Scientist: The target is small, acid-soluble spore protein I from Paenibacillaceae: MNTIDLRQAIITRVKDKSNEELTDIIQDSIGSDERALPGLGVLFEMIWQDSSASDQSRMVNSLHQHLHTDSGAPESGLGHS

The starting antibody Fv, numbered sequentially along its heavy (H:) and light (L:) chains, is: VH: QVQLQESGPGLVAPSQSLSITCTVSGFPLTTSTVNWVRQPPGKGLEWLGMIYGSGSTNYNSALKSRLSISKDNSKSQVFLKMNSLHTDDTARYYCARDGLMGGFYWGQGTTVTVSS VL: DIVLTQSPASLSASVGETVTITCRASGNIYNTLAWYQQKQGKSPQLLVYYASLLEDGVPSRFSGSGSGTQYSLKINSLQPDDFGSYYCQHLGSSYTTFGGGTKLEIK

Here is the predicted structure of the unmutated complex.
Amino acid sequence: MNTIDLRQAIITRVKDKSNEELTDIIQDSIGSDERALPGLGVLFEMIWQDSSASDQSRMVNSLHQHLHTDSGAPESGLGHS
Amino acid sequence: QVQLQESGPGLVAPSQSLSITCTVSGFPLTTSTVNWVRQPPGKGLEWLGMIYGSGSTNYNSALKSRLSISKDNSKSQVFLKMNSLHTDDTARYYCARDGLMGGFYWGQGTTVTVSS
Amino acid sequence: DIVLTQSPASLSASVGETVTITCRASGNIYNTLAWYQQKQGKSPQLLVYYASLLEDGVPSRFSGSGSGTQYSLKINSLQPDDFGSYYCQHLGSSYTTFGGGTKLEIK
């Protein structure tokens, strides 16, 4: 039984894109039909895997701050890890 | 709701130019890719080209010399222009949204007849 | 660019039968394939995306399968409403292309 390989399909869809075109693809998927969410996940996975530990920490910090904006309480005192 | 609606001239003479407008709603044209596809009567689907949110375009290589796709983000409109029409350019013309969803969202299409 | 060869071009079958439509790509397309149903006078309707994922609202008697260069759409227990044309589509990075279509007639 063959299983779908979403990673391979997404890579095929984006492999020849410029940075501008990749930005467009990401922004088009934001707030779009929920069927775009798995594709965004694949793109994030690739970005994460190719990022330094420092950049990964910045991404996590940005996510944490976003999740706390709705509560009105900014996160304080994050150290380097 | 994502919606795309095509509007075209209906009837056009050979050797003239075709202009079709795709009006979109429910998504921002500034960041979205729109495709053009045609279907001659009783025949299959033929991809014509696409325009990215950035305004960059790609065309079917067989038709590239006659095609131009452009847009006006402020009006939420995408435009298809095809020059030097022949009677075999008679078709239903569609615009369609693409994305990471793995398929198109299609407009209703508009029929263009090229006849003298 | 990838060329899709869809077969058969036309097919006649009875209600309750199982039919299979095939789409062969000229090179590996890594499951970047969609299937559409088109009723006469209507826009294409998405059935399957990424080779095997079923669009919301599509009956489970439809299924897509395949990998590499060979893909199939299967319709189990054919119903009168399944009559129409079917198209496969490859969604490339900078282009898209369609198969030639299959006209399914219900006898």

Colleague: All structures and binding outcomes here are computed, not measured.

Scientist: True or false: L:Ser93His would boost affinity for the target.

Colleague: False; predicted affinity goes down. In CDR-L3, L:Ser93 rests against target Arg13 and hydrogen-bonds to target Asp16 and, through its backbone, Lys17. Histidine gives no reliable pose, perhaps because its ring crowds this spot. The starting design remains our template.

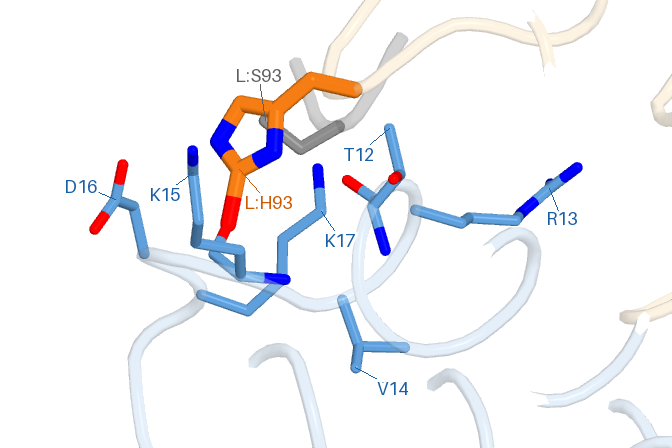
L:Ser93His near target Arg13, Asp16 and Lys17, with the old side chain gray, the new one orange and target residues blue. Throughout, dashed lines are the polar contacts of just the one model drawn; the text follows the consensus of the predictions, so the two can differ.

Scientist: Is this binder improved by L:Tyr50Phe?

Colleague: It appears not; predicted binding barely changes. Either ring at this CDR-L2 position lies against target Leu6, Ala9 and Ile10, so the hydroxyl seems dispensable. Elsewhere, H:Tyr105 loses its hydrogen bond to target Asp33. The template stays.

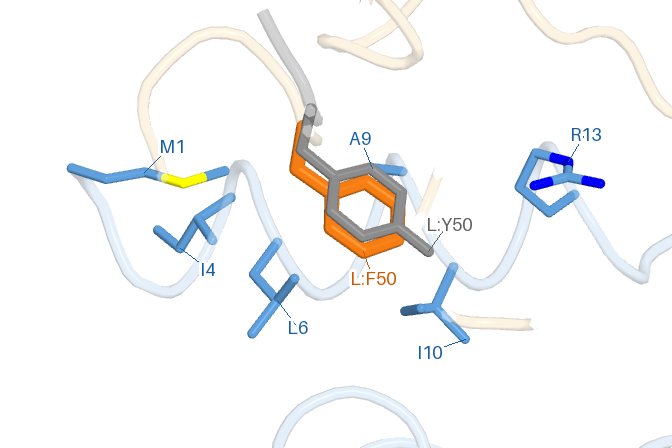
L:Tyr50Phe beside target Leu6, Ala9 and Ile10.

Scientist: Does L:Gly92Ser improve binding, or is it a liability?

Colleague: It's a predicted liability. L:Gly92 only grazes target Arg13, yet serine leaves the docking uncertain. CDR-L3 may need glycine's flexibility.

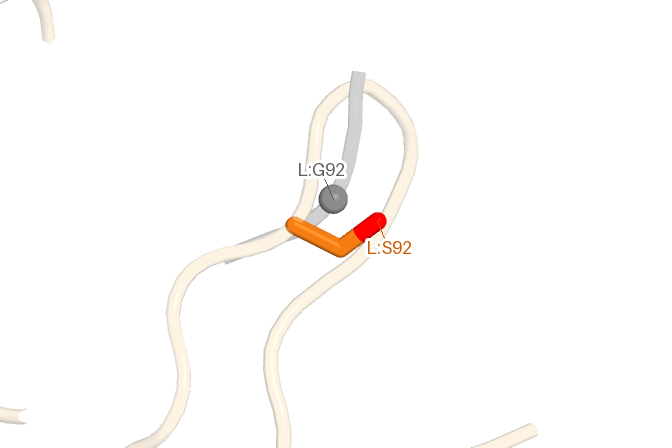
L:Gly92Ser, with no target residue close enough to draw.

Scientist: What does L:Ser93Gln do to the strength of the complex?

Colleague: Weakens it, by prediction, with no dependable pose. Glutamine can hydrogen-bond too, but may be too long to reproduce serine's bond to target Asp16.

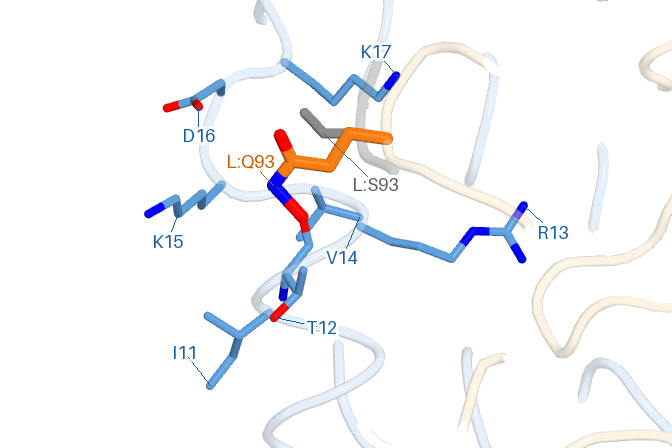
L:Ser93Gln near target Arg13, Asp16 and Lys17.

Scientist: True or false: H:Leu100Phe would boost affinity.

Colleague: False; predicted affinity stays about level, so we keep leucine. From CDR-H3, it nestles against target Ile25, Gly39, Leu40 and Leu43. Phenylalanine keeps Ile25 but shifts toward Arg13, Val14 and Lys17. Its backbone bonds to Arg13 while that of H:Gly99 lets go, so gains and losses may cancel.

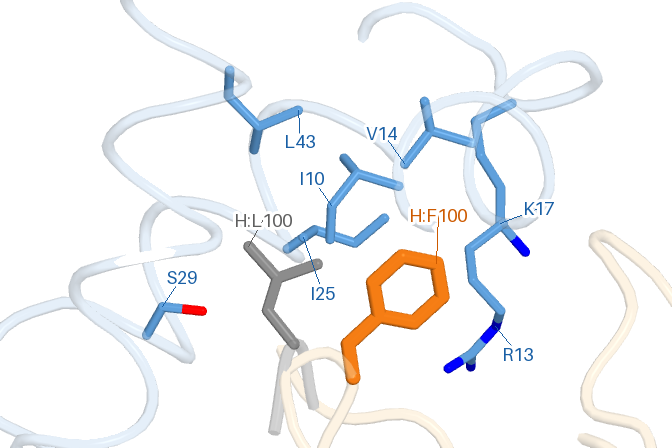
H:Leu100Phe among target Arg13, Val14, Lys17 and Ile25.

Scientist: Is the binder improved by H:Tyr52Lys + H:Gly102Glu + L:Gly92Glu?

Colleague: It appears not; predicted binding worsens and the pose is unresolved. In CDR-H2, H:Tyr52 hydrogen-bonds to target Lys17, which another lysine might repel. Both glycines skim target Arg13, perhaps with little room for glutamate. Any of the three could be responsible.

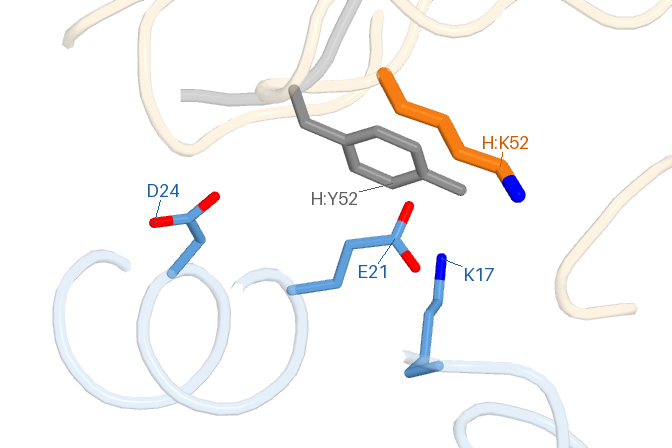
H:Tyr52Lys near target Lys17, Glu21 and Asp24.

Scientist: Does L:Ser93Tyr help, or is it a liability?

Colleague: A liability in the prediction, again without a trustworthy pose. Histidine, glutamine and tyrosine all outsize serine, suggesting that space beside target Arg13 and Asp16 is tight.

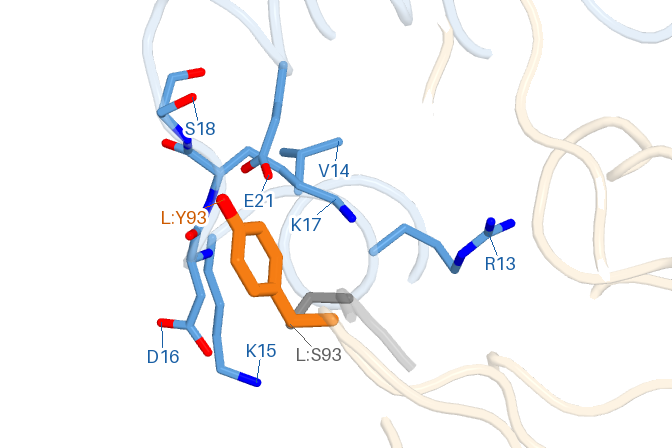
L:Ser93Tyr, laid onto the template's pose, near target Arg13, Asp16 and Lys17.

Scientist: What does H:Leu100Phe + L:Tyr50Ser do to the complex?

Colleague: It's predicted to weaken it, and no clear pose emerges. H:Leu100Phe alone is neutral, so suspicion falls on L:Tyr50Ser or the combination. Serine probably cannot cover target Leu6, Ala9 and Ile10 as a ring does.

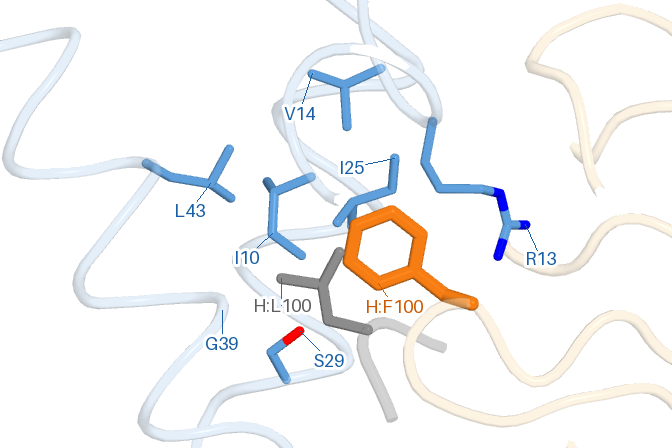
H:Leu100Phe near target Ile10, Arg13 and Ile25.

Scientist: True or false: H:Ser54Asp + H:Leu100Tyr + L:Tyr50Trp would boost affinity.

Colleague: False; computed affinity drops, with no convincing pose. H:Ser54 in CDR-H2 brushes target Asp24, so aspartate could bring repulsion. The other mutations add bulk against hydrophobic patches. Their effects can't be separated.

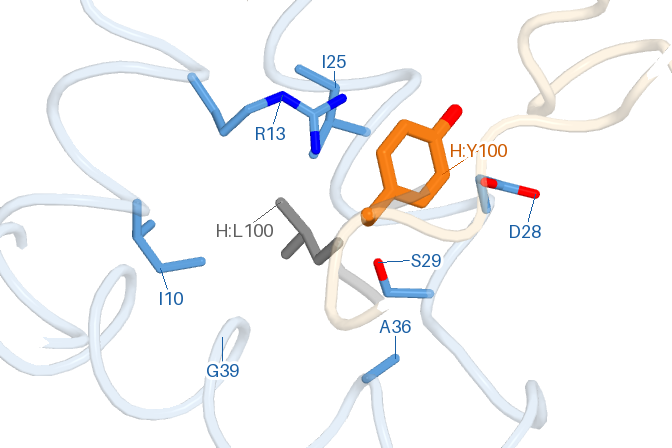
H:Leu100Tyr, laid onto the template's pose, near target Ile10, Ile25 and Gly39.

Scientist: Is the binder improved by H:Ser54Asn + L:Gly92Gln?

Colleague: It appears not; modelled binding worsens and placement is uncertain. Asparagine adds no charge near target Asp24, though it is larger. Every variant replacing L:Gly92 so far fares worse, which fits a need for glycine without clearing H:Ser54Asn.

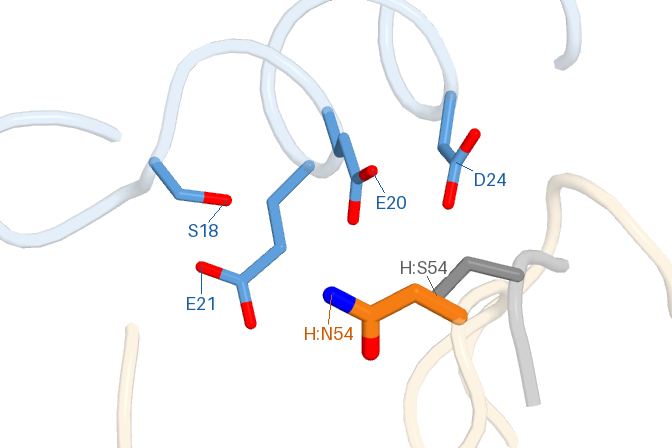
H:Ser54Asn near target Glu20, Glu21 and Asp24.

Scientist: Does H:Tyr105Arg + L:Ser94Arg improve binding, or is it a liability?

Colleague: It improves predicted binding and becomes the template. In CDR-H3, H:Tyr105 hydrogen-bonds to target Asp33 and Arg35; arginine instead forms a salt bridge with Asp33, though it sits near Arg35's like charge. In CDR-L3, L:Ser94 has no stable contact, whereas arginine lies against target Asp16 and pairs with Glu21. Neighboring L:Ser93 also gains hydrogen bonds to the target backbone. Reaching acidic residues plausibly helps, but neither arginine is tested alone.

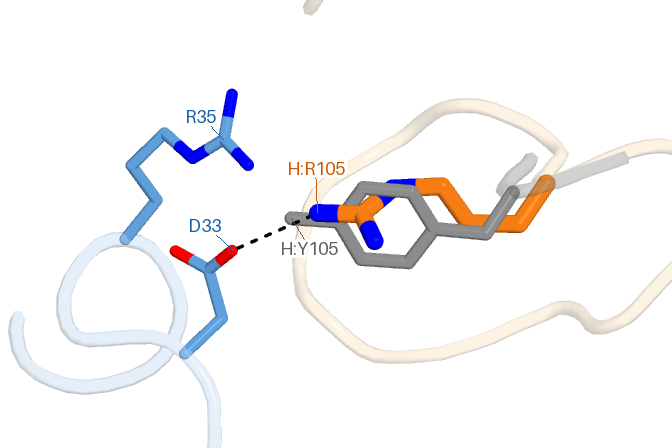
H:Tyr105Arg beside target Asp33 and Arg35.

Scientist: What does H:Gly53Ser do to the complex?

Colleague: Weakens it, according to the prediction, leaving no settled pose. This CDR-H2 glycine hardly meets target Asp24, so the contacts explain little. Loop shape may matter.

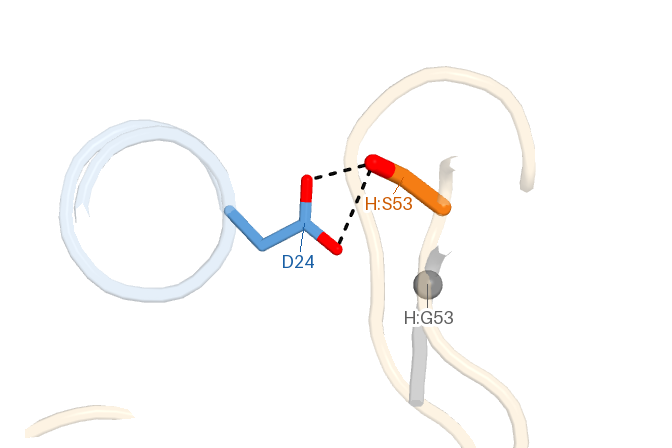
H:Gly53Ser near target Asp24.

Scientist: True or false: H:Tyr52Trp + L:Leu91Phe would boost affinity.

Colleague: False; predicted affinity falls. In the template, H:Tyr52 leans on target Glu21, and L:Leu91 in CDR-L3 on target Arg13. The variant has no reliable pose; either larger side chain might overfill its space.

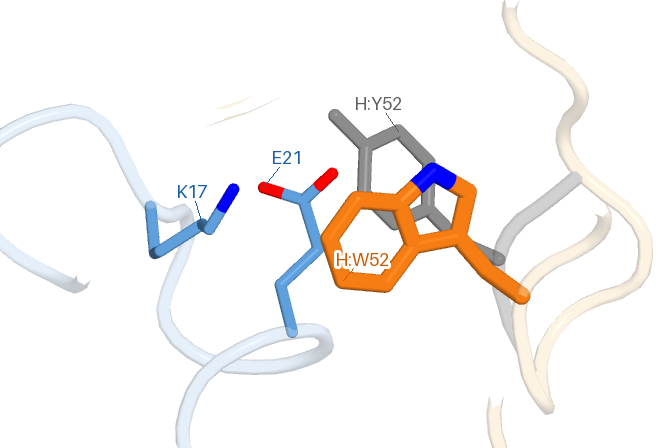
H:Tyr52Trp near target Lys17 and Glu21.

Scientist: Is the binder improved by H:Thr31Ser + H:Ser32Arg?

Colleague: It appears not; predicted binding is far worse, with no credible pose. In CDR-H1, H:Thr31 touches target Gln27 and H:Ser32 hydrogen-bonds to target Asp28. Arginine complements that charge but may be too long to fit, and losing threonine's methyl could also cost something.

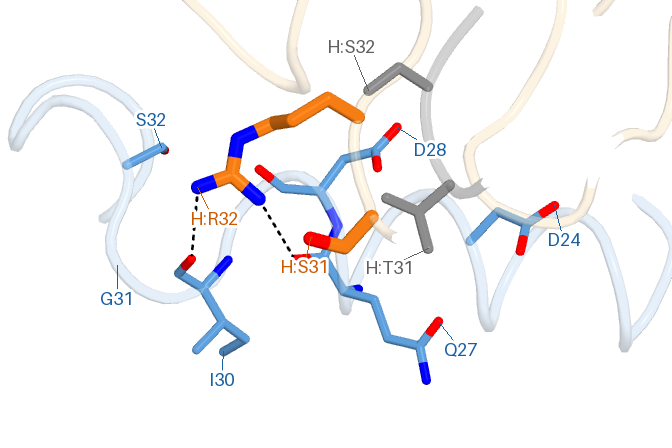
H:Thr31Ser + H:Ser32Arg near target Gln27 and Asp28.

Scientist: Does L:Ser52Glu help, or is it a liability?

Colleague: It improves predicted binding, giving a new template. This CDR-L2 serine has no lasting target contact, and glutamate merely grazes target Asn2, so the contacts don't account for the gain.

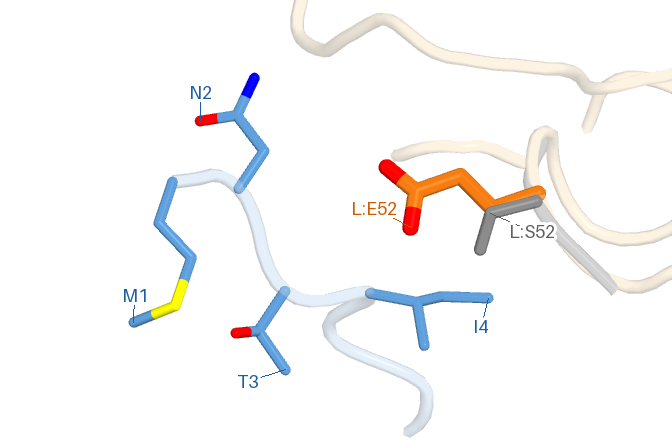
L:Ser52Glu near target Met1, Asn2, Thr3 and Ile4.

Scientist: What does H:Leu100Ile + H:Met101Phe do to the complex?

Colleague: Weakens it greatly, by prediction. H:Leu100 contacts target Ile25 and Gly39; isoleucine keeps Ile25 but moves to Arg13. H:Met101 lies along target Asp33 and Arg35, whereas phenylalanine enters the hydrophobic patch around Ile10, Ile25, Leu40 and Leu43. Meanwhile, H:Tyr52 loses target Lys17 and Glu21, and H:Thr31 its backbone bond to Asp28. Despite new hydrogen bonds elsewhere, the rearranged CDR-H3 may pull neighboring loops out of place.

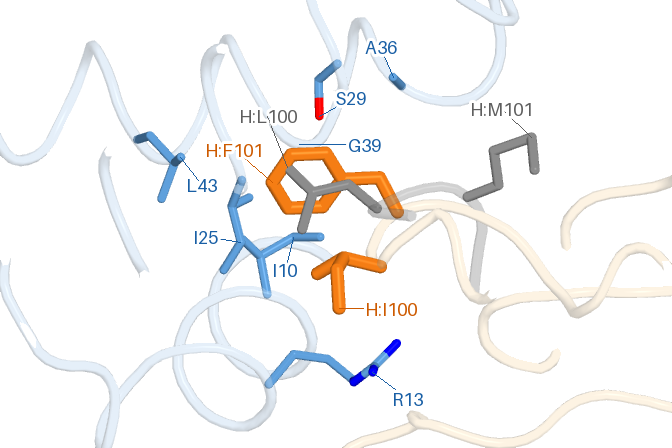
H:Leu100Ile + H:Met101Phe among target Ile10, Arg13, Ile25 and Leu43.

Scientist: True or false: H:Leu29Arg + H:Thr30Arg + L:Tyr50Phe would boost affinity.

Colleague: True, predicted affinity goes up, and all three carry forward. Neither CDR-H1 position holds a steady target contact before or after. L:Phe50 gives up tyrosine's hydrogen bond to target Arg13 and adds Ile10 to its packing. H:Tyr52 gains target Ile25, H:Ser56 switches from target Glu20 to Glu21, and H:Thr31 loses Gln27 and Asp28. L:Tyr50Phe alone is neutral on the starting template, so the arginines may act indirectly, but the cause remains open.

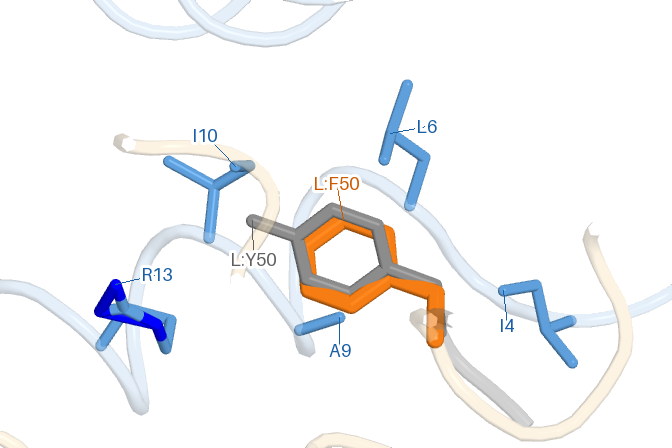
L:Tyr50Phe beside target Leu6, Ala9, Ile10 and Arg13.

Scientist: Which design is best overall?

Colleague: That last variant, carrying H:Leu29Arg + H:Thr30Arg + H:Tyr105Arg + L:Tyr50Phe + L:Ser52Glu + L:Ser94Arg. It is predicted to bind far better than the start, with moderate confidence in its interface. Its sequence is: VH: QVQLQESGPGLVAPSQSLSITCTVSGFPRRTSTVNWVRQPPGKGLEWLGMIYGSGSTNYNSALKSRLSISKDNSKSQVFLKMNSLHTDDTARYYCARDGLMGGFRWGQGTTVTVSS VL: DIVLTQSPASLSASVGETVTITCRASGNIYNTLAWYQQKQGKSPQLLVYFAELLEDGVPSRFSGSGSGTQYSLKINSLQPDDFGSYYCQHLGSRYTTFGGGTKLEIK

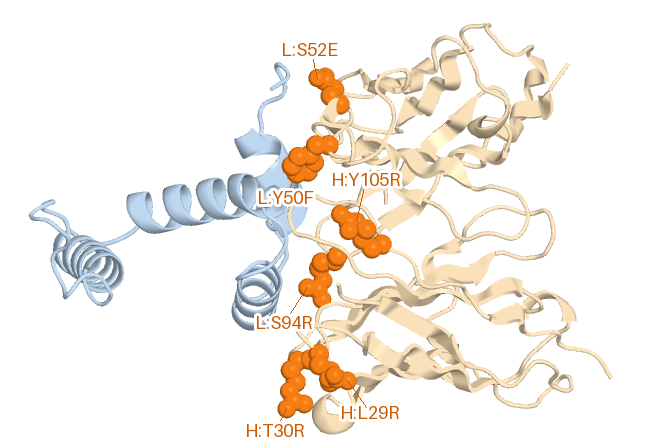
The final complex, with the target pale blue, the binder pale orange and side chains that differ from the start as orange spheres.

Scientist: What does this target want from a binder?

Colleague: The predictions favor hydrophobic cover ringed by polar contacts. H:Leu100 fills the target patch of Ile10, Ile25, Gly39, Leu40 and Leu43, with flexible H:Met101 alongside. Phenylalanine or tyrosine at L:50 covers target Leu6, Ala9 and Ile10.

Target Arg13 pairs with H:Asp98 and rests against L:Leu91 and L:Thr32, while target Arg35 pairs with L:Glu55. H:Tyr52 hydrogen-bonds to target Lys17. Small hydroxyl side chains suit the target's acids: H:Ser32 and H:Thr33 at Asp28, H:Ser54 at Asp24, H:Ser56 at Glu21 and L:Ser93 at Asp16.

Every improving variant adds charge at the periphery, although the salt bridges of H:Arg105 and L:Arg94 are absent from the final model. The predictions argue against enlarging L:Ser93 or replacing L:Gly92 or H:Gly53. Less certainly, since these come in combinations, they discourage dropping the ring at L:50 or adding bulk at H:32, H:52, H:101 and L:91.